# Nanobody loops on the UPF0758 protein HEAR2468

The target is the MPN domain of UPF0758 protein HEAR2468 from Herminiimonas arsenicoxydans. The binder is a nanobody.

Target sequence: ALNSPQAVKQYLQLLLSGRAYESFVILFLDVKNRLIVCDEMFRGTLTHTSVYPREIVKAALGHNAASVILAHNHPSGTPEPSAADQTLTQALKQALMLIDVRVLDHFVVAGKQVYSFAEQGQL

Starting nanobody: QVQLQESGGGLVQAGGSLRLSCAASGTILSDNLNGWYRQAPGKERELVASILDPDNIKYADSVKGRFTISRDNAKNTVYLQMNSLKPEDTAVYYCAVYPFRPPPGEPRPLYWGQGTQVTVSS

Every structure and every outcome here comes from a computer model's prediction; no binding has been measured. Residues are numbered sequentially along each chain.

## The loops around Gln94 and Leu98

Round 1 makes Arg101Tyr/Pro109Arg in the binder's CDR3. In the starting design, neither Arg101 nor Pro109 has a steady contact with the target. Does binding get worse or better with this variant?

Prediction: better, most likely. Arg109 now rests against the target's Gln94, while Tyr101 still finds no steady partner. A long, polar side chain beside a polar one may help a little, but one contact hardly explains the gain, and the round cannot separate the two substitutions. Both are carried forward into the running best.

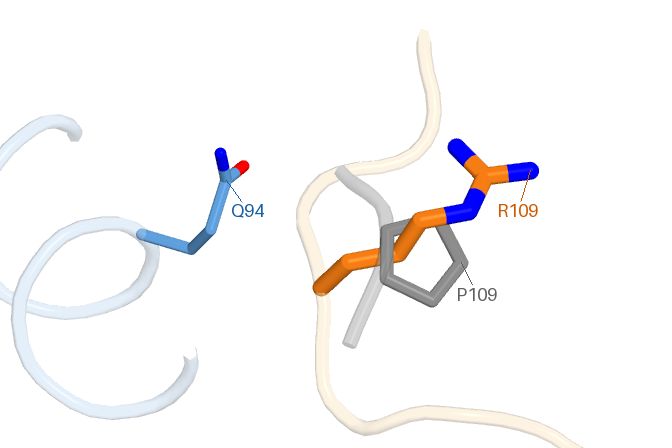
Close-up of Pro109Arg beside the target's Gln94, with the old side chain gray, the new one orange and the target's residues blue. The close-ups each come from a single predicted structure, whose polar contacts are dashed; the text goes by what most predictions agree on, which may be fewer bonds.

Round 2 makes Gly35Glu in CDR1 and Ala96Tyr in CDR3. In the running best, Ala96 sits against the target's Leu98, and Gly35 makes only slight contact with the same leucine. If the Gly35Glu/Ala96Tyr variant were made, would it lose grip on the target?

Prediction: yes, its grip would loosen, and by a large margin. The model finds no pose it can trust, so there are no new contacts to read. A likely reason is that a charge and a bulky ring both arrive where small residues meet an oily leucine. The running best keeps Gly35 and Ala96.

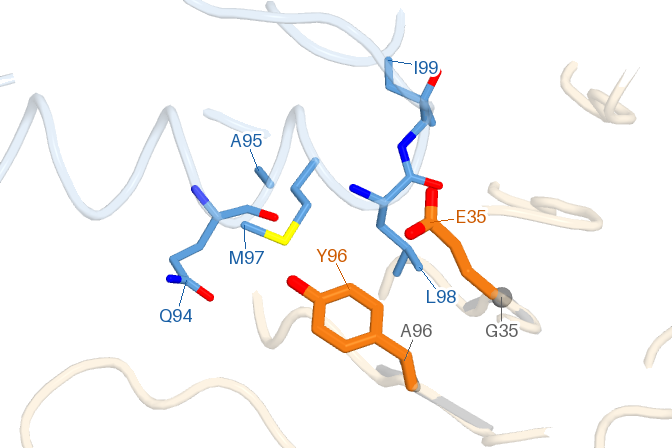
Close-up of Gly35Glu/Ala96Tyr, the variant laid onto the earlier design's pose, near Gln94, Ala95, Met97, Leu98 and Ile99.

Round 3 stays in CDR1 with Asn32Met/Leu33Ile. Asn32 only grazes the target's Arg54, whereas Leu33 is buried against Val57, Leu98 and Ile99. How does this pair alter the way the binder recognises the target?

Prediction: recognition worsens greatly. Met32 still only grazes Arg54, but Ile33 keeps Leu98 alone. Elsewhere, the binder's Leu52 lets go of Leu61 and Ala96 lets go of Leu98. Isoleucine is as oily as leucine but differently shaped, so the fit of the side chain probably matters here as well as its greasiness. Neither substitution is kept.

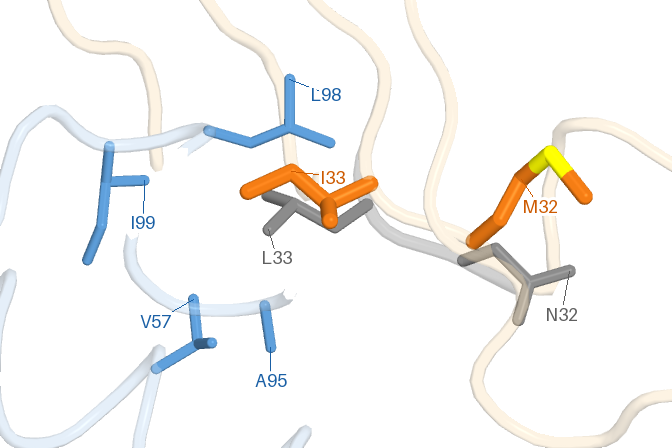
Close-up of Asn32Met/Leu33Ile near the target's Val57, Ala95, Leu98 and Ile99.

Round 4 tries Leu52Phe in CDR2 with Leu110Phe in CDR3. Leu52 covers the target's Arg54, Lys58 and Leu61. Leu110 touches Gln94, Met97 and Leu98, and its backbone hydrogen-bonds to Gln94. Is binding worse or better with both phenylalanines?

Prediction: worse, most likely, and far worse. Yet Phe52 keeps its predecessor's contacts and adds Val57, and Phe110 keeps all of its own. The only listed loss is Ala96 against Leu98. The contacts do not account for so large a drop. The running best keeps both leucines.

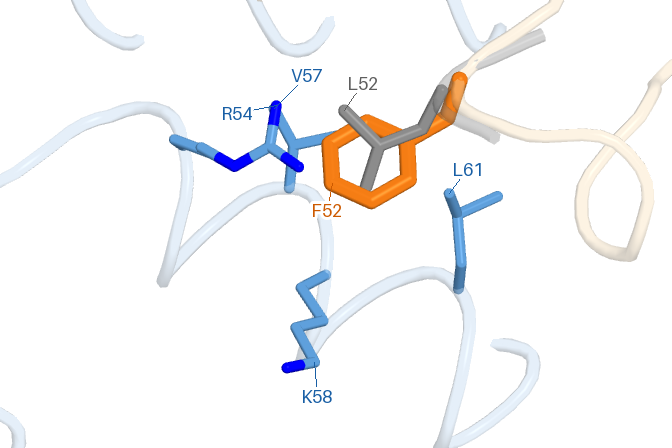
Close-up of Leu52Phe near the target's Arg54, Val57, Lys58 and Leu61.

## CDR1 and CDR3 around Pro53 and Arg54

Round 5 makes Asp31Lys in CDR1 and Phe100Tyr in CDR3. The backbone of Asp31 hydrogen-bonds to the target's Arg54, and the ring of Phe100 lies on Pro53, Arg54 and Val57. Would the Asp31Lys/Phe100Tyr variant lose its grip?

Prediction: yes, its grip would loosen severely. No trustworthy pose emerges, so the new side chains cannot be placed. Lysine brings a positive charge towards Arg54, and tyrosine adds a polar group to an oily ring; either could contribute. The running best is unchanged.

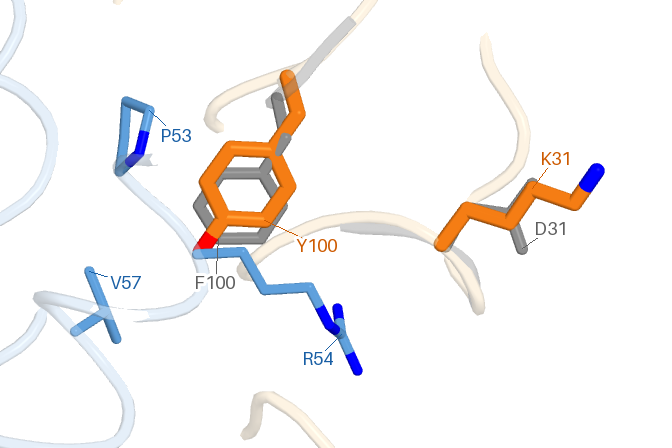
Close-up of Asp31Lys/Phe100Tyr, the variant laid onto the earlier design's pose, near Pro53, Arg54 and Val57.

Round 6 places two acids, Leu33Asp in CDR1 and Arg108Asp in CDR3. Leu33 touches Val57, Leu98 and Ile99. Arg108 lies on His48 and Pro53, and its side chain hydrogen-bonds to the backbone of His48 and Val51. How does Leu33Asp/Arg108Asp alter recognition?

Prediction: recognition worsens greatly, again without a pose to rely on. A charged aspartate is a poor match for the oily residues around position 33, which is the likeliest reason, although Arg108 changes too. Both substitutions are dropped.

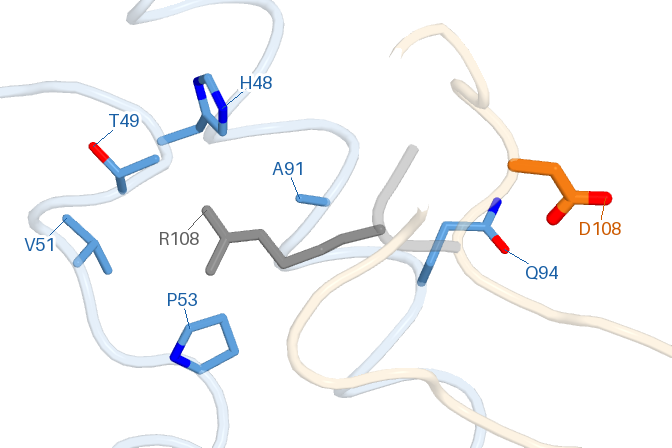
Close-up of Arg108Asp, the variant laid onto the earlier design's pose, near His48, Thr49, Val51, Pro53, Ala91 and Gln94.

Round 7 combines Asp31Lys with Arg108Gly. At stake are the backbone hydrogen bond from Asp31 to Arg54, and the contacts of Arg108 with His48, Val51 and Pro53. Does binding get worse or better?

Prediction: most likely neither. Lys31 just grazes Arg54 and Gly108 just grazes Ala91, while the binder's Pro107 gains contact with Thr87. The interface seems able to do without the hydrogen bonds of Arg108, at least in this pairing. With no improvement, the running best keeps Asp31 and Arg108.

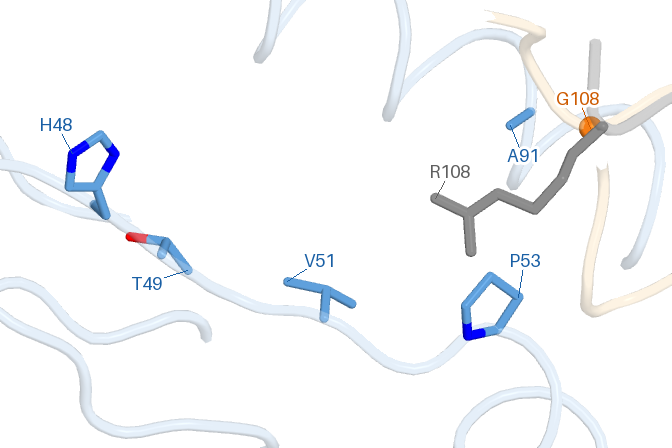
Close-up of Arg108Gly near the target's His48, Thr49, Val51, Pro53 and Ala91.

Round 8 makes Asp31Gln/Phe100Trp. As before, Asp31 offers a backbone hydrogen bond to Arg54, and Phe100 covers Pro53, Arg54 and Val57. If this variant were made, would it lose grip on the target?

Prediction: yes, its grip would loosen by a wide margin, and the model settles on no dependable pose. Tryptophan is aromatic too but larger, so the space for Phe100 may be limited. The partner change at position 31 leaves that unproven. The running best stands.

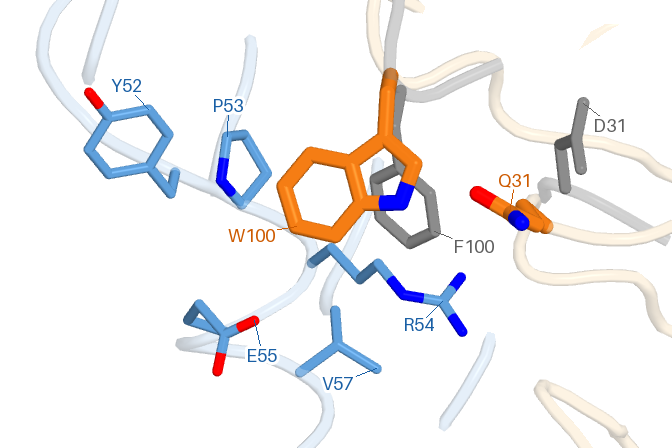
Close-up of Asp31Gln/Phe100Trp, the variant laid onto the earlier design's pose, near Tyr52, Pro53, Arg54, Glu55 and Val57.

Round 9 makes Asp31Thr in CDR1 and Leu52Pro in CDR2. It puts at risk the backbone hydrogen bond of Asp31 to Arg54 and the cover that Leu52 gives Arg54, Lys58 and Leu61. How does the pair alter recognition?

Prediction: recognition worsens greatly. The binder moves to a different pose, in which Pro52 meets Glu119 and Thr31 makes slight contact with Asn3. Proline is smaller and stiffer than leucine and may not fill the same place. Neither substitution is carried forward.

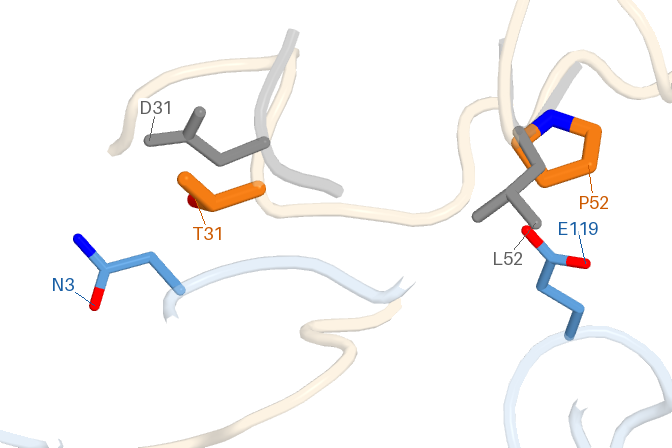
Close-up of Asp31Thr/Leu52Pro, the old binder laid onto the new pose, near the target's Asn3 and Glu119.

## CDR3 along Ala91, Gln94 and Ala95

Round 10 makes Tyr98Arg/Phe100Ser, both in CDR3. Tyr98 lies on the target's Ala91, Gln94 and Ala95, and its side chain hydrogen-bonds to the backbone of Ala91. Phe100 covers Pro53, Arg54 and Val57. Is binding worse or better without the two rings?

Prediction: worse, most likely. The pose shifts, Arg98 finds no steady contact, and Ser100 ends up against Pro5. Two aromatic surfaces are gone, and a charge and a small polar group are weak substitutes for them. The running best keeps both rings.

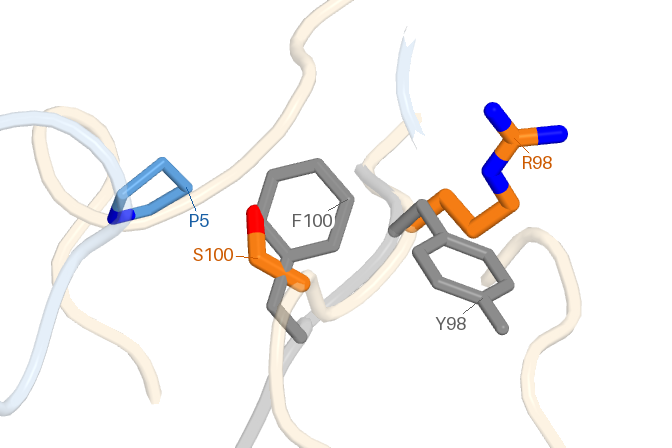
Close-up of Tyr98Arg/Phe100Ser, the old binder laid onto the new pose, near the target's Pro5.

Round 11 makes Leu33Ile in CDR1 and Tyr98Trp in CDR3. Leu33 touches Val57, Leu98 and Ile99; Tyr98 has the contacts just described. Would this variant lose grip?

Prediction: yes, its grip would loosen greatly. Trp98 gains Pro53 and a side-chain hydrogen bond to Gln94, and Ile33 swaps Ile99 for Ala95. Meanwhile Ala96 loses Leu98, Arg108 loses Pro53 and Leu110 loses Gln94. The larger tryptophan may be crowding its neighbours, though Ile33 could share the blame. Both are dropped.

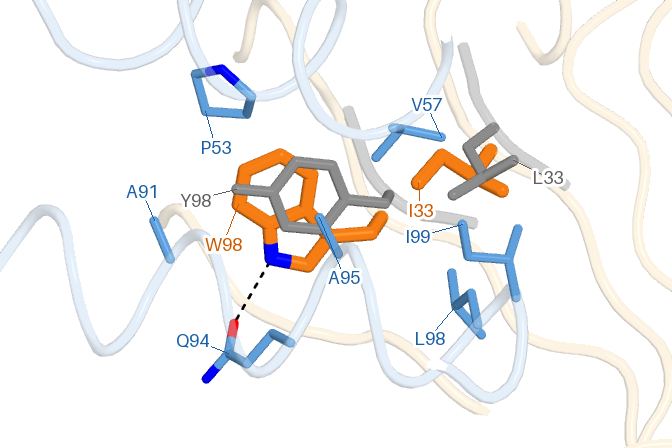
Close-up of Leu33Ile/Tyr98Trp near Pro53, Val57, Ala91, Gln94, Ala95, Leu98 and Ile99.

Round 12 makes Arg108Tyr/Leu110Thr. Arg108 touches His48 and Pro53 and hydrogen-bonds to the backbone of His48 and Val51. Leu110 touches Gln94, Met97 and Leu98, with a backbone hydrogen bond to Gln94. How does the pair alter recognition?

Prediction: recognition improves. Tyr108 lies on Pro53 and Ala91. Thr110 keeps the backbone hydrogen bond and Leu98, and the binder's Trp112 now reaches Leu98 too. Some neighbouring contacts are lost, including the hydrogen bond from Ser50 to Leu98. An aromatic ring probably suits nonpolar Pro53 and Ala91, but the two substitutions are not separated. Both join the running best.

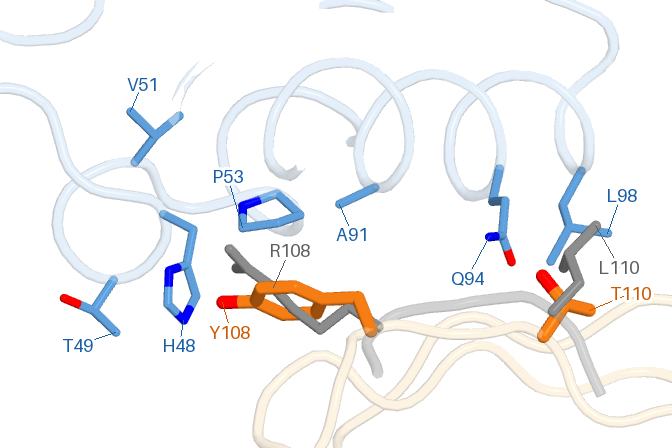
Close-up of Arg108Tyr/Leu110Thr near His48, Thr49, Val51, Pro53, Ala91, Gln94 and Leu98.

Round 13 makes Ser50Tyr in CDR2 and Tyr98Met in CDR3. Ser50 now only brushes Leu98 and Ile99. Tyr98 lies on Gln94 and Ala95 and hydrogen-bonds to the backbone of Ala91. Does binding get worse or better?

Prediction: worse, most likely, and by a large step. Tyr50 gains Leu61 and Ile99, but Met98 holds only Ala95. Leu33 also loses Val57, Leu47 loses Asp100 and Leu52 loses Leu61. Bulk at position 50 may disturb these neighbours, and methionine lacks tyrosine's ring. The running best keeps Ser50 and Tyr98.

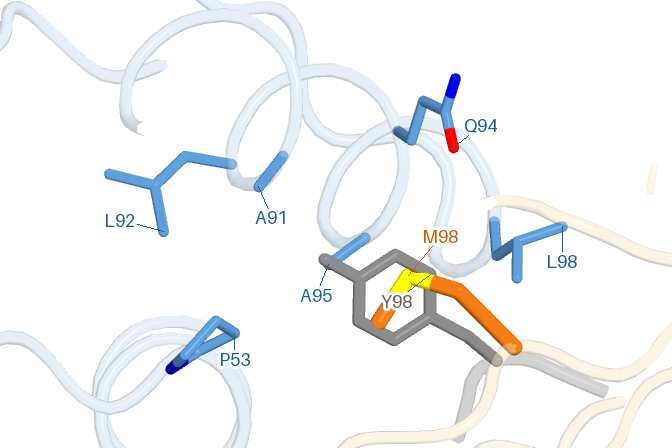
Close-up of Tyr98Met near the target's Pro53, Ala91, Leu92, Gln94, Ala95 and Leu98.

Round 14 returns to the first two positions with Tyr101Gln/Arg109Lys. Tyr101 grazes Arg54 and Arg109 grazes Gln94. If this variant were made, would it lose grip on the target?

Prediction: no, its grip stays about the same. Neither new side chain has a steady contact. The salt bridge from the binder's Asp53 to Arg54 disappears, while a backbone hydrogen bond from Asp31 to Arg54 appears, which may balance it. The running best keeps Tyr101 and Arg109.

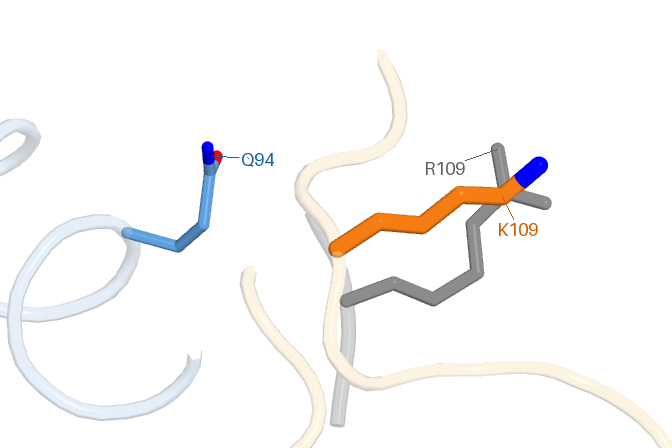
Close-up of Arg109Lys beside the target's Gln94.

Round 15 makes Val97Ser/Tyr98Phe. Val97 has no steady contact with the target. Tyr98 lies on Gln94 and Ala95, with its side-chain hydrogen bond to the backbone of Ala91. How does the pair alter recognition?

Prediction: recognition improves. Phe98 gives up the hydrogen bond but lies on Ala91, Gln94 and Ala95. Leu33 adds Ala95, and the backbone of Tyr108 hydrogen-bonds to Gln94. A plain ring may suit the two alanines better than one with a polar group, though the part played by Ser97 is unknown. Both substitutions are kept.

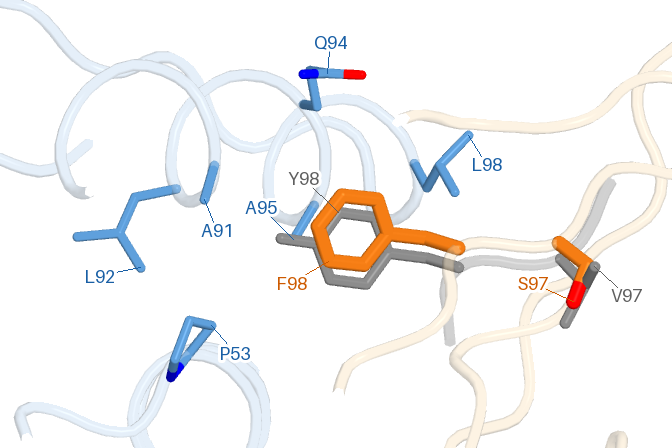
Close-up of Val97Ser/Tyr98Phe near Pro53, Ala91, Leu92, Gln94, Ala95 and Leu98.

## The final design

The overall best is the variant from round 15. It carries Val97Ser, Tyr98Phe, Arg101Tyr, Arg108Tyr, Pro109Arg and Leu110Thr, and is predicted to bind far better than the starting design.

Final nanobody: QVQLQESGGGLVQAGGSLRLSCAASGTILSDNLNGWYRQAPGKERELVASILDPDNIKYADSVKGRFTISRDNAKNTVYLQMNSLKPEDTAVYYCASFPFYPPPGEPYRTYWGQGTQVTVSS

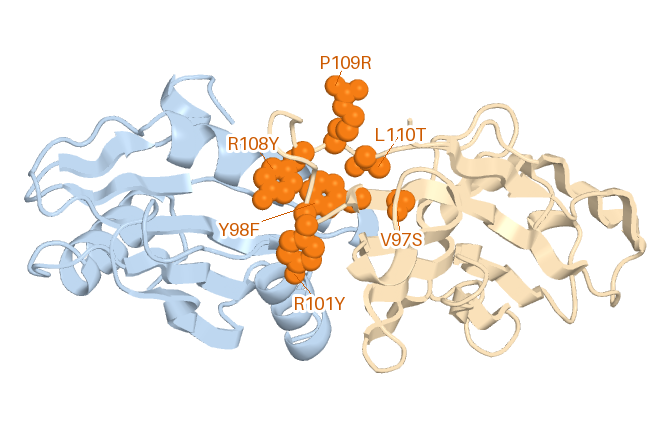
The whole final complex, with the target pale blue, the binder pale orange and the side chains that differ from the start as orange spheres.

## What this target wants from a binder

The predictions favor an oily, closely fitted centre. Leu33 serves Val57, Ala95, Leu98 and Ile99; isoleucine, tried twice, and aspartate, tried once, each came with a large predicted loss, always alongside another change. Leu52 covers Arg54, Val57, Lys58 and Leu61, and neither phenylalanine nor proline replaced it well in the pairs tried.

CDR3 needs aromatic rings of the right size. Phenylalanine is favored at position 98, against Ala91, Gln94 and Ala95, while arginine, methionine and tryptophan all appeared in weaker predicted variants. At position 100, phenylalanine suits Pro53, Arg54 and Val57; tyrosine, tryptophan and serine did not help in their pairings. At position 108, tyrosine looks better than arginine, and glycine is tolerated. Threonine is acceptable at position 110, where a backbone hydrogen bond to Gln94 persists.

Positions 101 and 109 look forgiving, since Gln101 and Lys109 together changed little. Position 31 tolerated lysine in one pairing, so its part in the other losses is unclear.

What to avoid, on these predictions, is charge or extra bulk near Leu98, especially at positions 35 and 96, and bulk at position 50. Because every round changed two residues, these are leanings to test, not settled rules.